# Side-chain changes in a minibinder against a fish PDZ domain-containing protein

The site on this target, a PDZ domain-containing protein from ray-finned fish (Actinopterygii), posed a problem of mixed chemistry. A helix and its neighbouring loops presented aliphatic side chains, tyrosines and charges of both signs, so a binder had to cover nonpolar surface while accommodating the polar groups beside it.

Target sequence: SVAEDWIIARLQGGAPWGFTLQGGLEHGESLIISKVEEGGKADSLEQPLRVGDEIVIINDIELTGYRQEAIALIKGSYKTLQLTVRRYALAPFSKHEGLQAHSNINHKK

Starting binder, a helical design of 67 residues: DEIEEILKPFASEEIIKKVDFDEIEKIVEELEEAKKKGEKALIELLKAGEDNEAFTLAYLAFRRKQQ

Here is the predicted structure of the unmutated complex.
């Protein structure tokens, strides 16, 4: 099986935090980070957040999985925001072809 | 029962000074009642309060008290 990592991201300085959420239990989906703004706070951490990270804990509060809950907790974080995310140690079951196709588009000579 | 203490790690001193803690406490009671009715009721209340600063602070306090 694929080992998973739990990453703690401690963001400082208030919004904007530099990431976008997608999914949530409202739609029967995992709550994941769908975008990380280049050069933003989430990207600038010593251990940056990454697209695909599943958000499981916000400010020491274990989420139920609903996106609306996560939004409320994030908006209530005016000074600092702590996220714990689940990440697979290797590219999770994902297809290298997707990443490779992206690179091919950008770097083909 | 110090909602202020619960919120201090997350809210700036400016926010703490300006919020109406009586309002926050009433919203926490509303959240508790909604939870008793079920998660759907709670989520609908969160949608309604999404852009309300007192509401988002109240939800944070509500969840911290549940833990």

All structures and binding effects described here were computed rather than measured. Each mutant was made from the working design, the best one up to that point, and compared with it. All changes were in the binder.

## R63H

Binder R63, in helix 5, lay against target I61, hydrogen-bonded to the E62 backbone and formed a salt bridge with E69. The predicted affinity of R63H was far lower than that of the working design. No reliable complex emerged, possibly because the shorter, mostly neutral histidine could not reproduce all three interactions.

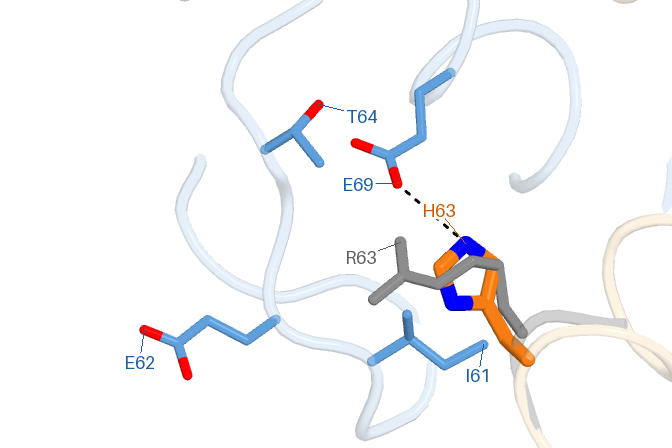
R63H is shown near target I61, E62, T64 and E69, with the old side chain gray, the new one orange and target residues blue. Each close-up shows one of several predicted models, with close polar atoms joined by dashes; the text counts only contacts that most of the models share.

## K8D

Binder K8, in helix 1, only grazed target K79. With K8D, affinity was expected to decrease sharply, and the binder found no dependable placement. So marginal a contact did not explain the loss.

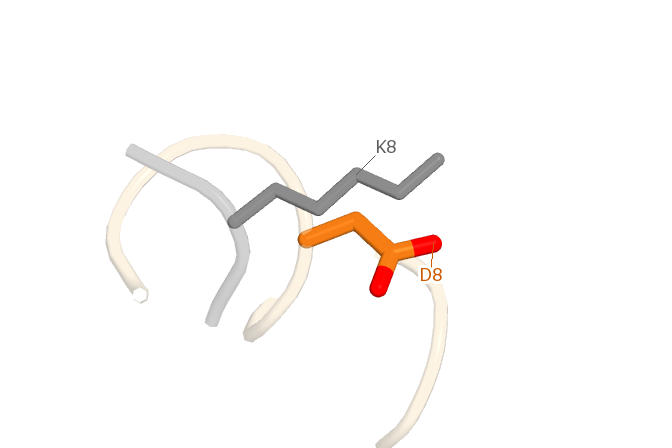
K8D is overlaid on the earlier design's pose, with no target residue close enough to draw.

## P9A and E39P

Binder P9, in a loop, brushed target K79 and T80, while E39 in helix 4 rested on target Y66. The pair was a probable impairment in the model. A9 made no stable contact, and P39 still met Y66. Binder L60 gained target G76, but binder F10, E50 and E53 lost packing on target N59, I71 and Y78, respectively. Either proline change could have shifted the backbone.

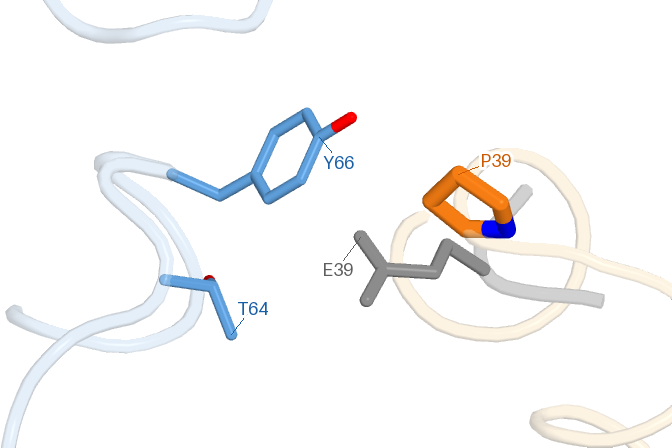
E39P is shown near target T64 and Y66.

## T56S and R63H

Binder T56, in helix 5, lay against target K75, and R63 engaged target I61, E62 and E69. Predicted binding was impaired under the two changes. S56 retained K75, while H63 kept I61 and hydrogen-bonded to E69. The salt bridge and E62 backbone bond were gone, plausibly accounting for the decline, and binder E50 lost target I71. The contacts did not reveal why this mutant fared less poorly than R63H alone.

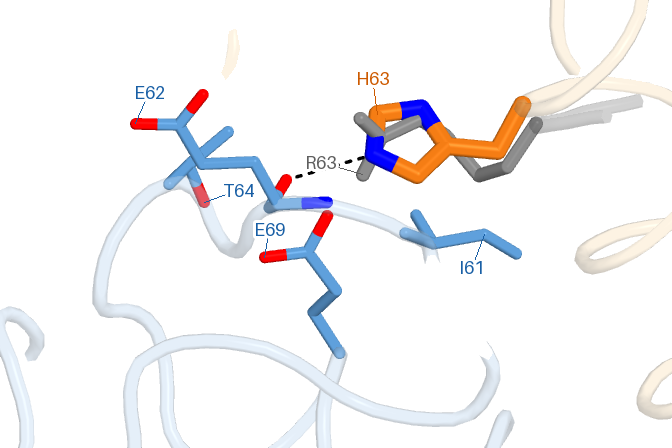
R63H is shown beside target I61, E62, T64 and E69.

## I43Y and L60F

Binder I43, in helix 4, covered target Y66 and Q68, and L60 in helix 5 lightly touched target I61, L73 and G76. The mutant was flagged as probably much looser than the working design, with no trustworthy bound structure. The two larger rings may not have fitted together in the interface, but neither could be singled out.

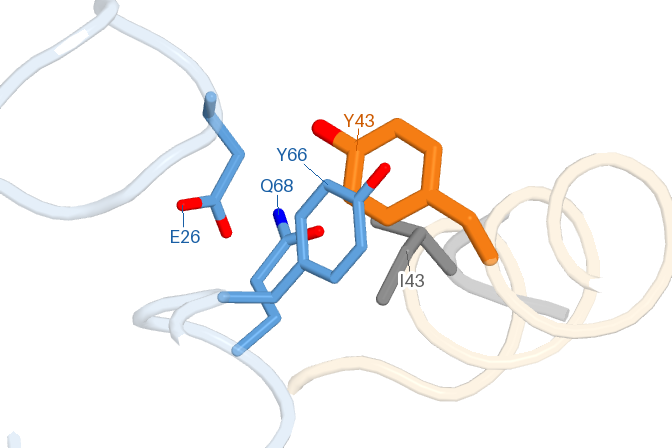
I43Y is shown near target E26, Y66 and Q68.

## E50D

Binder E50, in helix 4, packed against target I71 and formed a salt bridge with K75. Computed affinity was lower for E50D. Aspartate only skimmed target Q68 and K75. It kept the charge but lacked one methylene group, which suggested that reach mattered here.

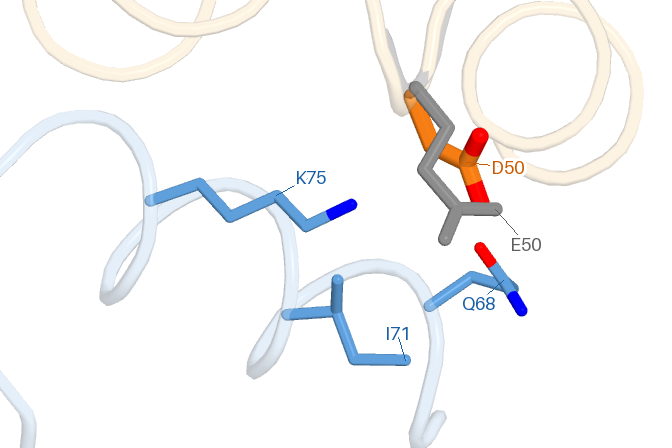
E50D is shown with target Q68, I71 and K75.

## V28L and L57I

Binder V28, in helix 3, had no consistent target contact, whereas L57 in helix 5 leaned on target Y78. With both changed, affinity was predicted to fall steeply, and no credible complex was obtained. A β-branched isoleucine may have suited the helix or Y78 poorly, although V28L could also have contributed.

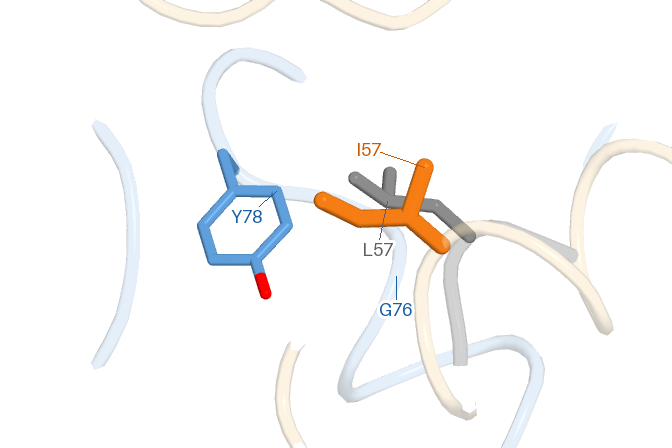
L57I is overlaid on the earlier design's pose near target G76 and Y78.

## L46N

Binder L46, in helix 4, lay across target Q68 and E69. L46N registered as a probable severe impairment, and its placement on the target was unresolved. Although both partners are polar, their stems offer nonpolar surface that leucine presumably covered better than a small amide could.

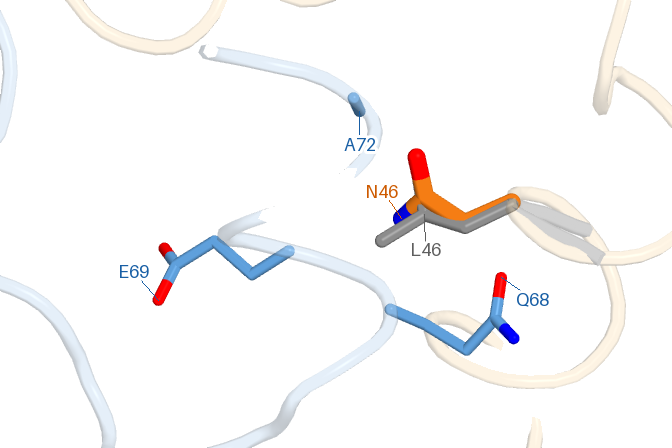
L46N is overlaid on the earlier design's pose near target Q68, E69 and A72.

## Y59L

Binder Y59, in helix 5, hydrogen-bonded to target E69 and packed against E69, A72 and L73. Modelled binding was greatly impaired under Y59L, which yielded no reliable pose. Leucine offered neither the broad ring nor the hydroxyl, and both losses may have counted.

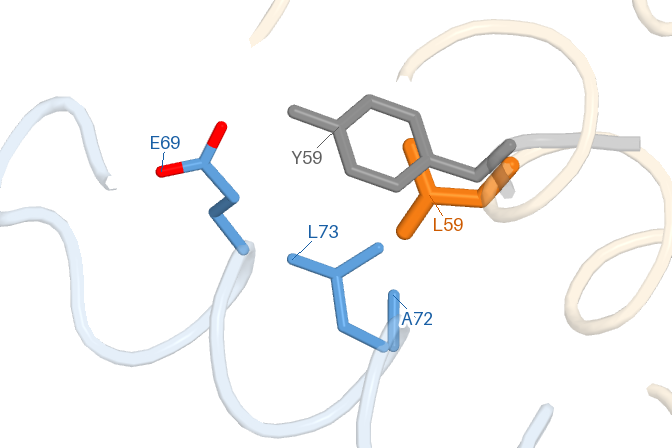
Y59L is overlaid on the earlier design's pose near target E69, A72 and L73.

## I3V and E53D

Binder I3, in helix 1, made no lasting target contact, while E53 in helix 5 both hydrogen-bonded to and rested on target Y78. The mutant was probably indistinguishable from the working design in predicted affinity. V3 remained free of the target, and D53 kept the hydrogen bond without the packing, which therefore seemed dispensable. Neither change was retained.

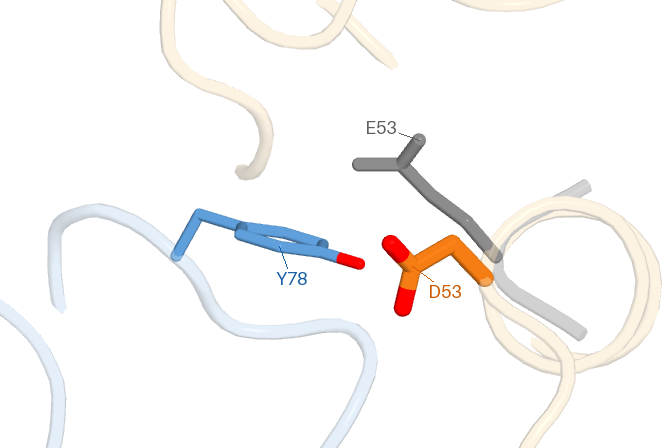
E53D is shown beside target Y78.

## T56N

Binder T56 sat against target K75. Predicted affinity was higher for T56N, which became the working design. N56 also packed against K75, so the contacts did not explain the gain. Its amide may have suited the surroundings of the lysine better than the branched threonine did.

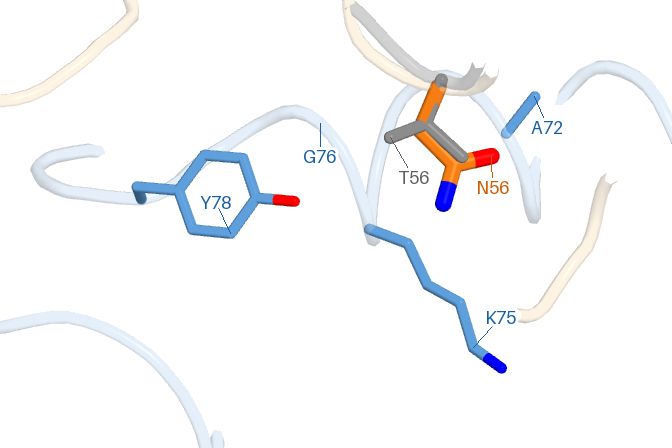
T56N is shown with target A72, K75, G76 and Y78.

## I15V and Q67F

Binder I15, in helix 2, touched target Y78, and the binder's terminal Q67 hydrogen-bonded to the backbone of target D60. With these changes, affinity was expected to decrease. V15 still reached Y78, but F67 made no persistent contact. The lost hydrogen bond or valine's smaller surface could have been responsible.

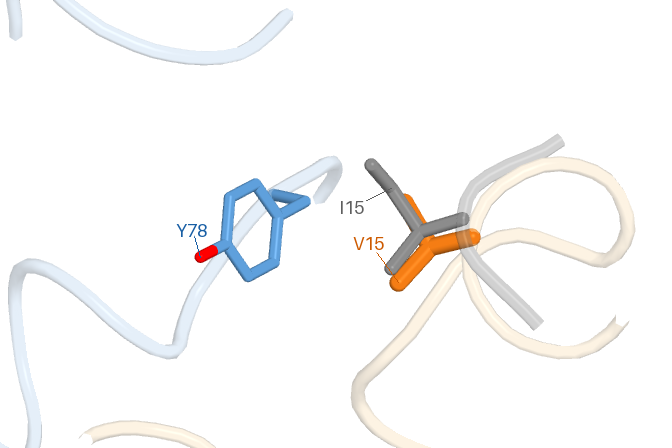
I15V is shown beside target Y78.

## R63V

Binder R63 linked target I61, E62 and E69. The model marked R63V as a probable impairment. Valine kept only I61, while binder L60 lost target L73 and binder R64 lost target I61. Nonpolar contact alone apparently could not replace arginine's polar bonds.

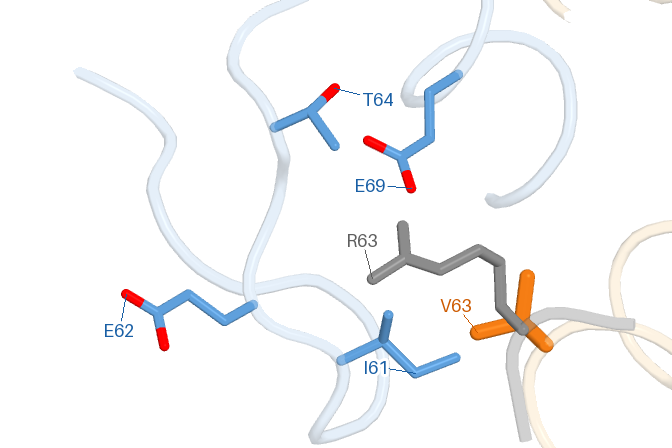
R63V is shown with target I61, E62, T64 and E69.

## K47E and L60F

Binder K47, in helix 4, rested on target Q68, and L60 on target L73. Computed binding was improved under the pair, and both changes joined T56N in the working design. E47 kept Q68, while F60 spanned target I61 and L73. Binder E39 gained a hydrogen bond to target Y66, and N56 gained packing on target A72.

The ring plausibly covered more of the aliphatic patch, but its effect was not separated from the charge reversal. Its tolerance here cast suspicion on I43Y in the earlier pairing, although the background differed.

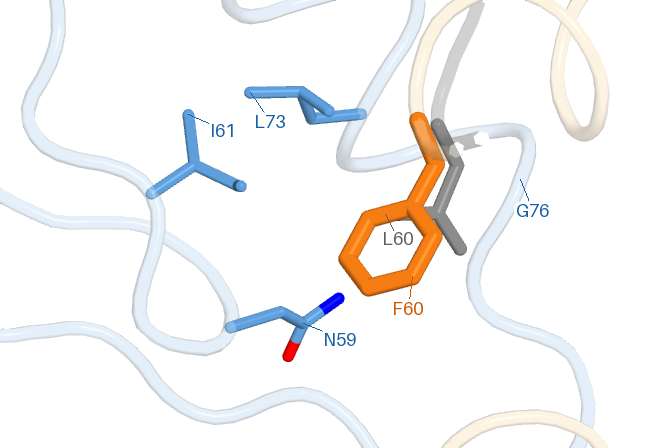
L60F is shown with target N59, I61, L73 and G76.

## V28L and N56T

Binder V28 had no regular target contact, and N56 lay against target A72 and K75. The mutant was flagged as probably looser. L28 stayed clear of the target, while T56 kept K75, lost A72 and hydrogen-bonded to target Y78. Binder I43 and E50 also gained contacts with target Q68. The decline despite these additions agreed with the earlier preference for asparagine, though V28L may have played a part.

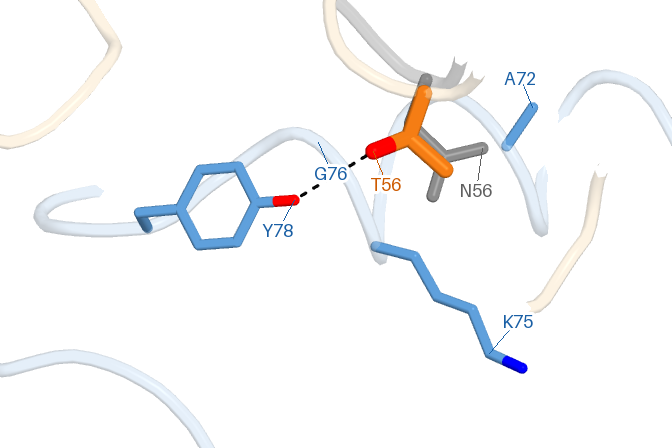
N56T is shown with target A72, K75, G76 and Y78.

## Y59H

Binder Y59 covered target E69, A72 and L73 and hydrogen-bonded to E69. Predicted affinity was far lower for Y59H. Histidine retained A72 and L73 but lost E69, and binder N56 lost target A72. New contacts from binder I43 and E50 to target Q68, and from binder R63 to target E69, did not compensate. As with leucine, the shorter side chain seemed unable to combine packing with a bond to E69.

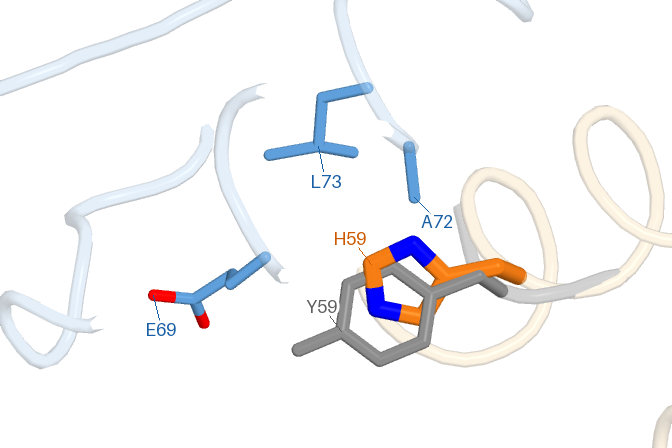
Y59H is shown with target E69, A72 and L73.

## E50L

Binder E50 packed against target I71 and K75 and paired with the lysine's charge. With E50L, affinity was expected to drop sharply. Leucine touched target I71 and A72 but no longer K75, suggesting that nonpolar packing was a poor substitute for the salt bridge.

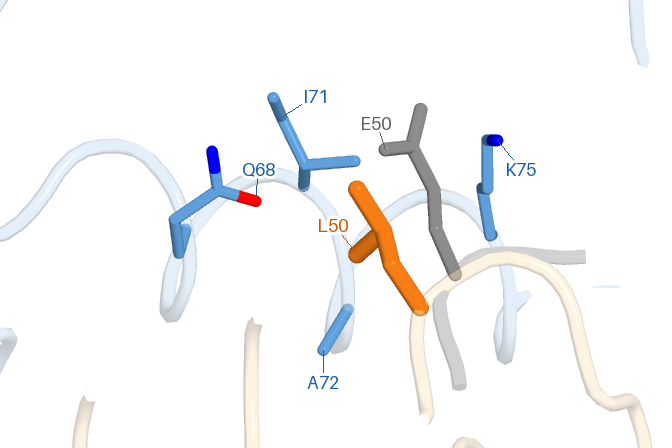
E50L is shown with target Q68, I71, A72 and K75.

## E50Y and N56L

Binder E50 engaged target I71 and K75, and N56 met target A72 and K75. Together the changes were a probable impairment in the model. Y50 kept both packing partners without the salt bridge, L56 added target G76, and binder Y59 lost target A72. The missing salt bridge fitted the other results at position 50, but N56L was not tested separately.

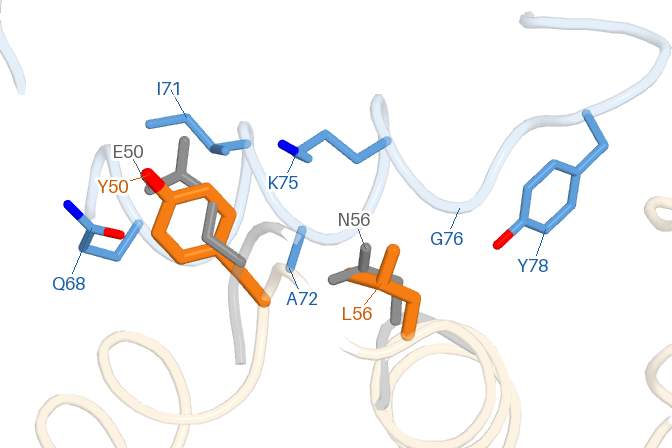
N56L and E50Y are shown with target Q68, I71, A72, K75, G76 and Y78.

## R63F

Binder R63 still contacted target I61, the E62 backbone and E69. Predicted binding was severely impaired under R63F, and no dependable complex was found. Phenylalanine, like histidine and valine, presumably lacked the long, charged side chain that this position favored.

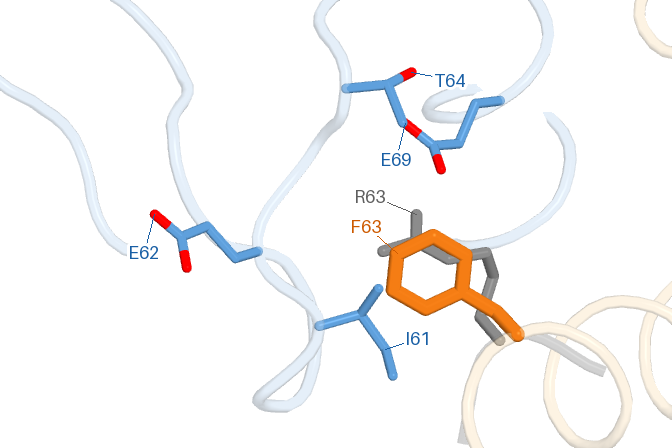
R63F is overlaid on the earlier design's pose near target I61, E62, T64 and E69.

## Final design and preferences of the site

The best design carried K47E, T56N and L60F. Its predicted binding was far better than that of the starting binder, and its interface was modelled with confidence.

Final sequence: DEIEEILKPFASEEIIKKVDFDEIEKIVEELEEAKKKGEKALIELLEAGEDNEAFNLAYFAFRRKQQ

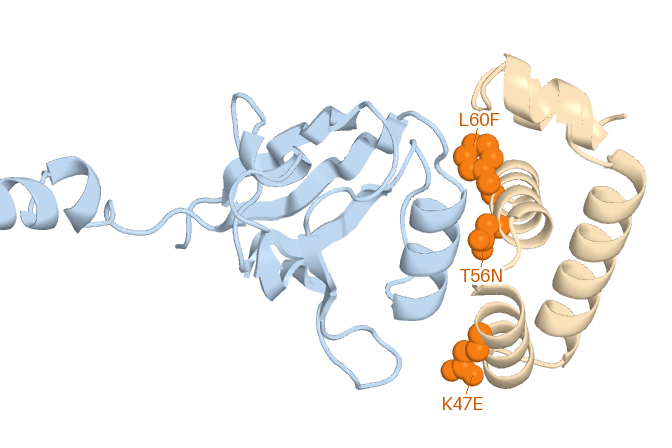
The final complex is shown with the target pale blue, the binder pale orange and side chains that differ from the start as orange spheres.

The predictions favored a nonpolar center flanked by matched charges, carried mainly by binder helices 4 and 5. Binder Y59 covered target A72 and L73 while bonding to E69, and binder L46 covered target Q68 and E69. On one side, a full-length glutamate at binder position 50 paired with target K75, alongside binder D51. On the other, binder R63 reached target E69 and the E62 backbone.

Asparagine was preferred to threonine at binder position 56, beside target A72 and K75. Binder F60, over target I61 and L73, and E47, against target Q68, were supported only as a pair. The predictions argued against shortening or neutralizing binder E50, replacing R63 with histidine or a nonpolar residue, shrinking Y59, making L46 polar and placing aspartate at position 8.